Changing an antibody Fv against a Clostridium phage head-tail adaptor

The target is a putative SPP1 family phage head-tail adaptor from Clostridium.

Target sequence: MKIIDSGEFKHPIQIERLSSGVDEDNIPIEGWNDIIPNKIFRAKIKNMNGYEIIVAQGDTSINKKRFYIRYKKDLNLTTKDRIVYNKQFYNITYVSDIEEAHMYYEIVVELVN

Starting Fv, with each chain numbered sequentially: VH: QVQLQESGPGLVKPSETLSLTCTVSGFSVSEYKLHWVRQAPGKGLEWLGVIFGLVSDSYNTPFTSRLTISVDTSKNQFSLKLSSVTAADTAVYYCARERGRALDHWGQGTLVTVSS VL: EIVLTQSPDFQSVTPKEKVTITCRASQSVGNGLHWYQQKPDQSPKLLIKHASVLQSGIPSRFSGSGSGTDFTLTINSLEAEDAATYYCQQSYSRRNTFGQGTKLEIK

All structures and binding effects described here are predictions, and none has been measured.

The binder is first altered by light Asn31Ile, in CDR-L1, where the asparagine hydrogen bonds to the backbone of target Pro28 and Glu30. Its predicted grip loosens. The variant cannot be placed reliably on the target, but a plausible cause is that an isoleucine side chain has no way to make those bonds.

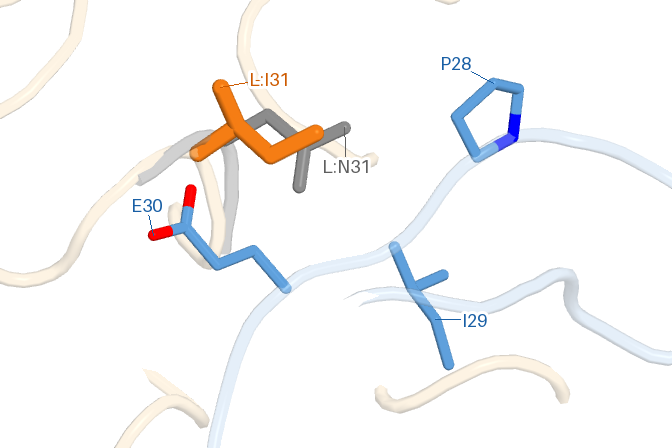
Light Asn31Ile beside target Pro28, Ile29 and Glu30, with the old side chain in gray, the new one in orange and target residues in blue. The close-ups each come from a single predicted structure, whose polar contacts are dashed; a bond that most other predictions lack is treated as absent in the text.

Light Ser93Asn changes a CDR-L3 serine that only grazes target Trp32, Arg82 and Phe89. After this change, the binder is expected to bind more tightly. The asparagine hydrogen bonds to target Trp32 and Arg82, probably because its amide reaches partners that the shorter serine cannot. This variant becomes the incumbent, the design on which further changes are made.

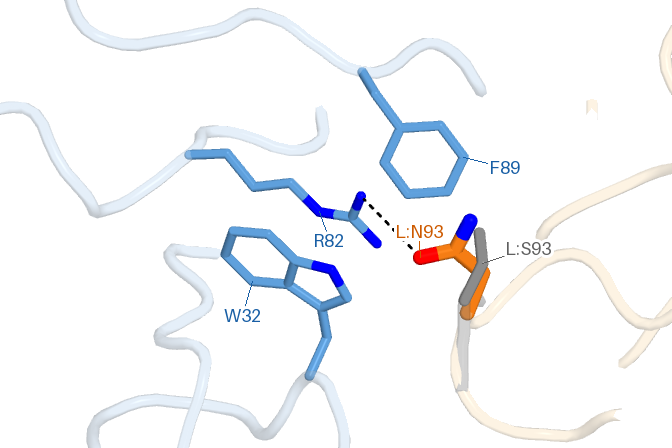
Light Ser93Asn with target Trp32, Arg82 and Phe89.

Next comes light Gln55Val, at a CDR-L2 position with no lasting target contact. This variant is predicted to bind about as strongly as the incumbent. Valine also stays clear of the target. Elsewhere, light Asn31 leaves target Ile29 and light Lys49 loses its salt bridge to target Asp23, at little apparent cost. The change is not kept.

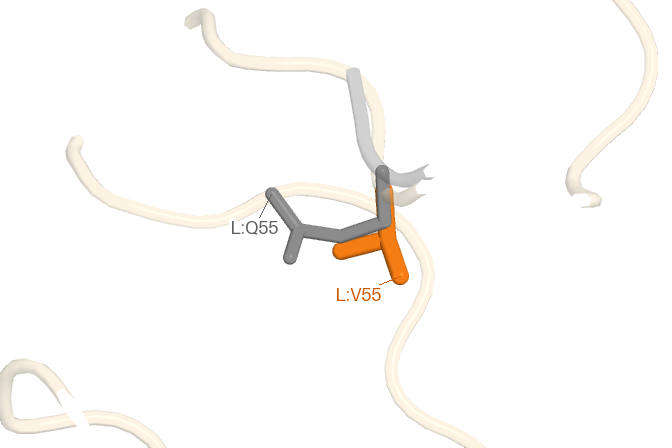
Light Gln55Val, with no target residue near enough to show.

Light Tyr92Gln replaces a CDR-L3 tyrosine that lies against target Leu18, Glu30, Gly31 and Trp32 and shares a backbone-to-backbone hydrogen bond with that tryptophan. With glutamine here, the computed verdict is impaired binding. No dependable bound structure emerges, though the ring's broad packing surface is probably what is missed. Tyrosine stays.

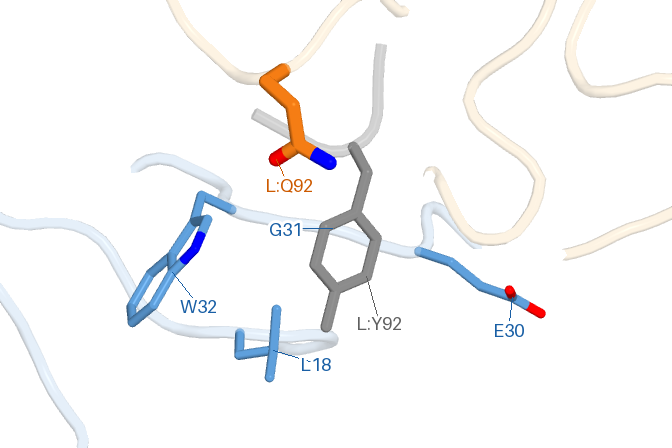
Light Tyr92Gln with target Leu18, Glu30, Gly31 and Trp32.

In CDR-H2, heavy Asp57Ala removes an acidic side chain that only brushes Lys87 in a target loop. The modelled grip weakens. Alanine makes glancing contact with target Val84 and Lys87, and light Asn31 slips off target Ile29. The aspartate may help by attracting the lysine even without a steady salt bridge, and it is retained.

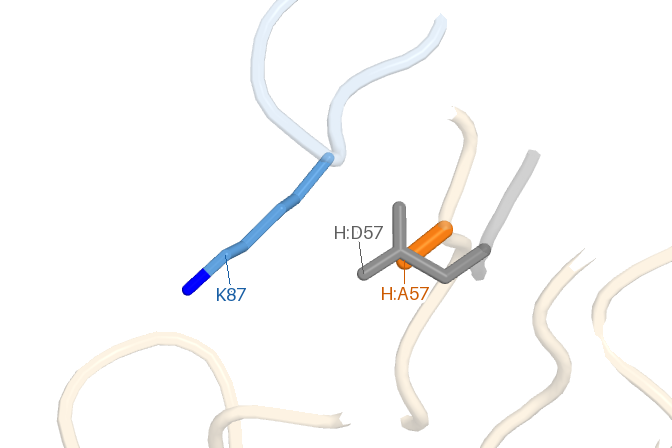
Heavy Asp57Ala beside target Lys87.

Light His50Trp changes a CDR-L2 histidine that hydrogen bonds to target Asp23 and rests on target Ile27 and Ile29. After the swap, the binder is predicted to bind far more loosely. Its position on the target becomes uncertain, so crowding by the bulky indole is only a likely explanation. The incumbent stands.

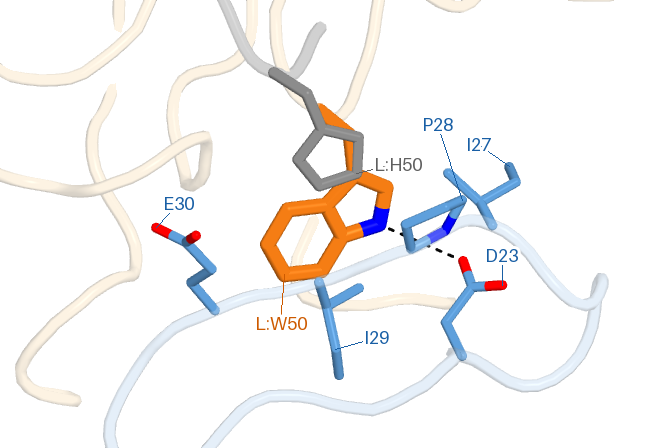
Light His50Trp with target Asp23, Ile27, Pro28, Ile29 and Glu30.

The next variant is light Asn93Gln + light Arg95Gln, both in CDR-L3. The asparagine hydrogen bonds to target Trp32 and Arg82, while the arginine bonds to the backbone of target Lys87 and leans on target Phe89. This binder is computed to bind more weakly than the incumbent. Light Gln93 merely skims target Trp32, and light Gln95 keeps only the contact with target Phe89. Both positions lose hydrogen bonds, so either could be responsible, and neither change is kept.

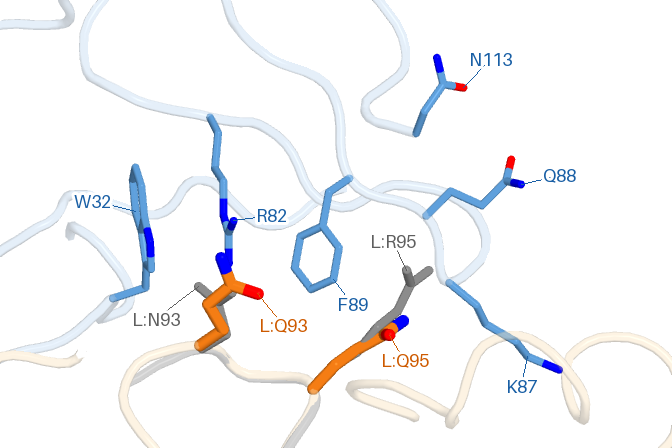
Light Asn93Gln + light Arg95Gln with target residues including Trp32, Arg82, Lys87 and Phe89.

Heavy Arg101Lys exchanges one positive residue for another in CDR-H3, where the arginine hydrogen bonds to target Asn33 and the backbone of target Trp32. With lysine introduced, the predicted verdict is improvement. Lysine keeps both bonds and also settles against target Ile29. Heavy Lys33 gains a salt bridge to target Asp34 and a hydrogen bond to target Asn38, and heavy Phe52 meets target Ile40.

In exchange, light Asn31, His50 and Arg94 lose their respective interactions with target Ile29, Asp23 and Asp34. The slimmer lysine may let the heavy chain sit more snugly. This variant is the new incumbent, carrying light Asn93 along.

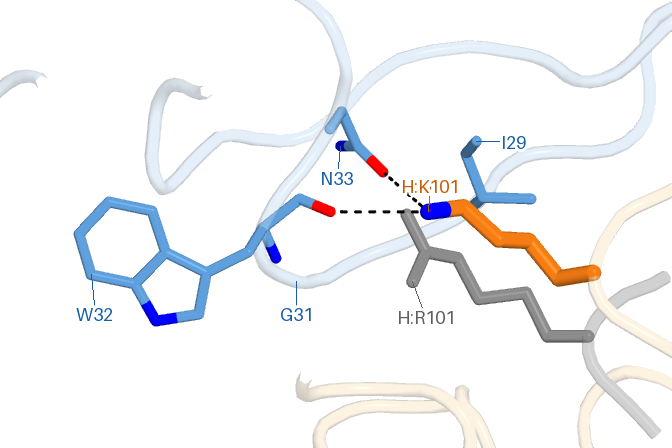
Heavy Arg101Lys with target Ile29, Gly31, Trp32 and Asn33.

The binder is then altered by light Asn31His. The asparagine still bonds to the backbone of target Pro28 and Glu30, and also lies against the latter. The predicted hold slackens. Histidine packs and hydrogen bonds with target Glu30 but misses Pro28, and heavy Lys33 loses its bond to target Asn38. Taken with the isoleucine result, this suggests that a compact amide best fits this stretch of target backbone. Asparagine stays.

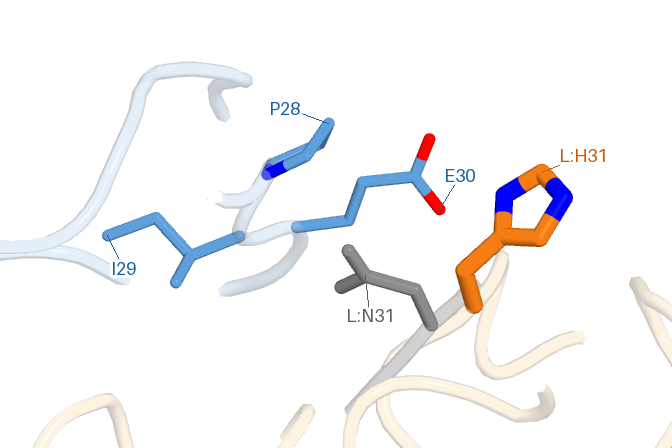
Light Asn31His with target Pro28, Ile29 and Glu30.

Heavy Ser56Phe replaces a CDR-H2 serine that has no persistent target contact in the incumbent. After this change, binding is expected to be much looser. The ring touches target Pro12, Ile13, Gln14, Ile40 and Val84, and some polar contacts form elsewhere. However, heavy Tyr59 leaves target Lys87, light Asn93 loses its bond to target Arg82, and light Arg95 leaves target Phe89. Light Arg94 also comes close to the similarly charged target Arg82. Making room for the ring seems to disturb the surrounding interface, and the change is dropped.

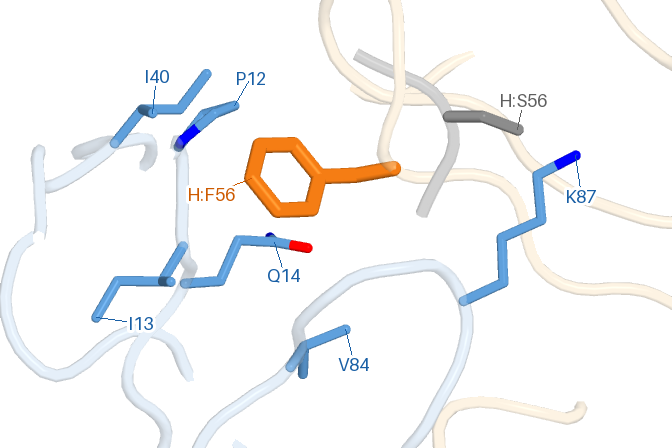
Heavy Ser56Phe with target Pro12, Ile13, Gln14, Ile40, Val84 and Lys87.

Light Tyr92Lys is evaluated next, replacing the tyrosine that covers target Leu18, Glu30 and Gly31 and pairs with the backbone of target Trp32. This variant is predicted to bind far more weakly than the incumbent. Lysine holds no stable contact, and even the backbone bond disappears. As with glutamine, a flexible polar side chain appears unable to stand in for the ring, which may also hold the backbone in place. Tyrosine is retained.

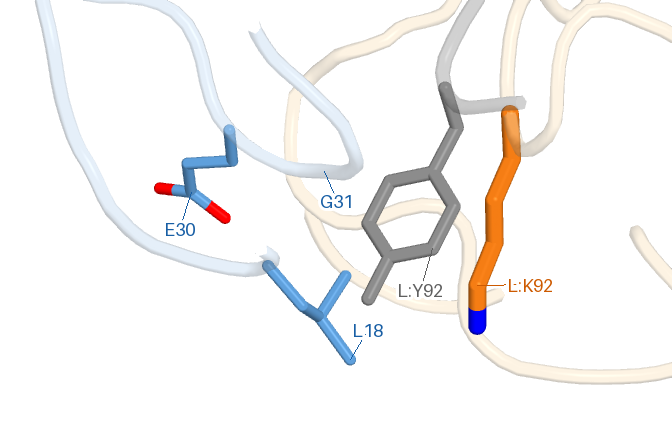
Light Tyr92Lys with target Leu18, Glu30 and Gly31.

Light Arg94Glu reverses a charge in CDR-L3. The arginine forms a salt bridge with target Glu16, hydrogen bonds to target Gln14 and lies across target Val84 and Phe89. With glutamate in place, the modelled verdict is impairment. Of those contacts only Phe89 survives, and neighboring light Tyr92 loses target Leu18 and its backbone bond to target Trp32. Repulsion from target Glu16 may add to the cost of the missing arginine contacts. The incumbent is unchanged.

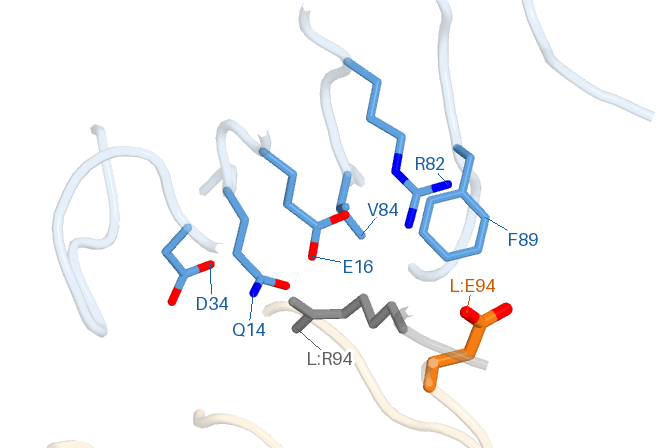
Light Arg94Glu with target Gln14, Glu16, Asp34, Arg82, Val84 and Phe89.

Heavy Leu54Glu + light His50Asn alters both chains. The CDR-H2 leucine has no regular contact with the target, while the histidine by now only rests on target Ile27 and Ile29. The predicted grip tightens. Heavy Glu54 finds no steady partner either, and light Asn50 touches just target Ile27. Elsewhere, heavy Asp57 gains a salt bridge to target Lys87, heavy Val55 meets target Ile40 and light Lys49 meets target Ile27, while heavy Gly100 loses a backbone bond to target Glu24.

The changed residues' own contacts do not explain the gain. A small shift in the overall fit might, but neither change can be credited alone. Both pass into the new incumbent.

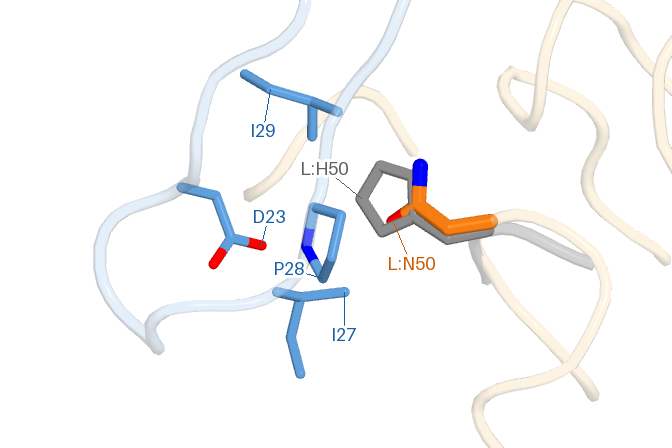
Light His50Asn with target Asp23, Ile27, Pro28 and Ile29.

Heavy Gly53Asp adds a side chain to a CDR-H2 position with no sustained target contact. Afterward, the binder is expected to bind much as before. The aspartate lies against target Ile40, a nonpolar partner that probably offers a carboxylate little. Glycine stays.

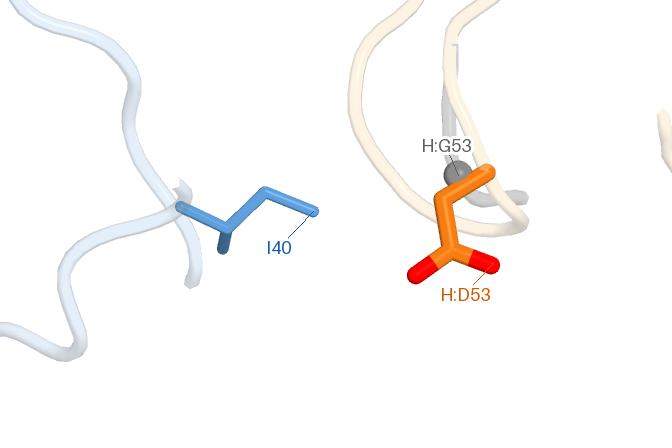
Heavy Gly53Asp beside target Ile40.

Light Gln55Leu changes the CDR-L2 glutamine, which still does not engage the target. This variant is computed to bind about as strongly as the incumbent. Leucine makes no lasting contact, and light Lys49 moves off target Ile27. As with valine, the position seems too remote to matter much, and the change is not adopted.

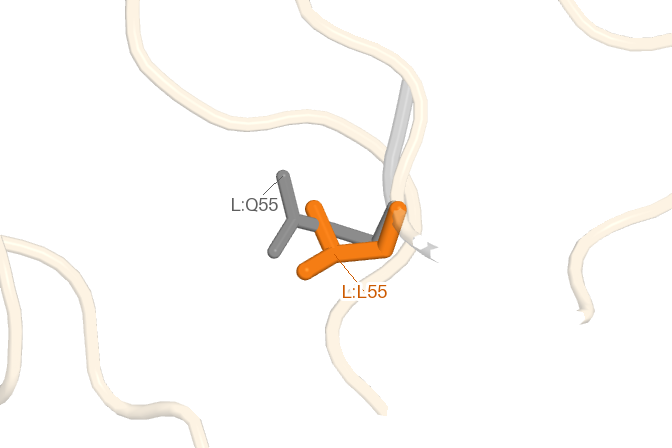
Light Gln55Leu, with no target residue close enough to appear.

Light Arg94Tyr replaces the arginine that bonds to target Gln14 and Glu16 and covers target Val84 and Phe89. With tyrosine introduced, the predicted verdict is a large impairment. The ring retains only target Phe89, while light Tyr92 loses target Leu18 and several CDR-H2 contacts rearrange. Since neutral tyrosine and acidic glutamate both fall short, arginine's combination of reach, positive charge and hydrogen bonding is probably what matters. Arginine stays.

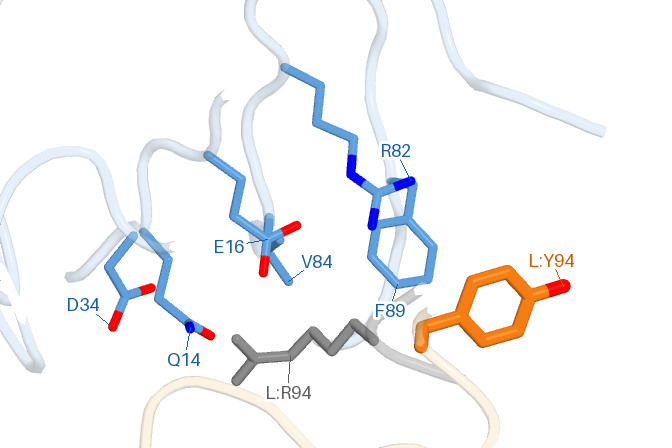
Light Arg94Tyr with target Gln14, Glu16, Asp34, Arg82, Val84 and Phe89.

The best design overall carries heavy Leu54Glu + heavy Arg101Lys + light His50Asn + light Ser93Asn. It is predicted to bind far better than the starting Fv, and its interface is modelled with confidence.

Final sequence: VH: QVQLQESGPGLVKPSETLSLTCTVSGFSVSEYKLHWVRQAPGKGLEWLGVIFGEVSDSYNTPFTSRLTISVDTSKNQFSLKLSSVTAADTAVYYCARERGKALDHWGQGTLVTVSS VL: EIVLTQSPDFQSVTPKEKVTITCRASQSVGNGLHWYQQKPDQSPKLLIKNASVLQSGIPSRFSGSGSGTDFTLTINSLEAEDAATYYCQQSYNRRNTFGQGTKLEIK

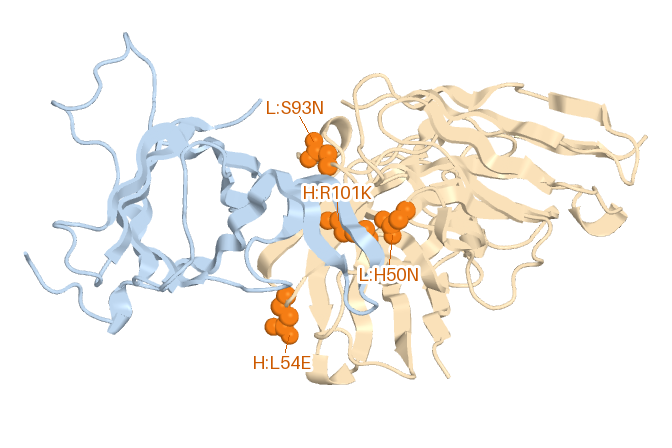
The whole final complex, with the target in pale blue, the binder in pale orange and side chains that differ from the start as orange spheres.

Against this target, the predictions favor a CDR-L3 that combines packing with well-placed polar groups. That means the ring of light Tyr92 over target Leu18, Glu30 and Gly31, the amide of light Asn93 toward target Arg82, and the long, positive light Arg94 at target Gln14 and Glu16. They also favor asparagine at light 31 for the backbone of target Pro28 and Glu30, and lysine over arginine at heavy 101, beside target Ile29, Trp32 and Asn33.

Complementary charges surround these contacts. Heavy Asp57 pairs with target Lys87 and is preferred to alanine. Heavy Lys33, heavy Arg99 and light Lys49 meet acidic target residues in the final model, although no variant tests them.

The predictions argue against tryptophan at light 50, phenylalanine at heavy 56, flexible polar replacements for light Tyr92, and giving up the positive charge of light Arg94. The changes tried at light 55 and heavy 53 make little difference. Added contact is not enough to improve predicted binding, especially when it displaces interactions already in place.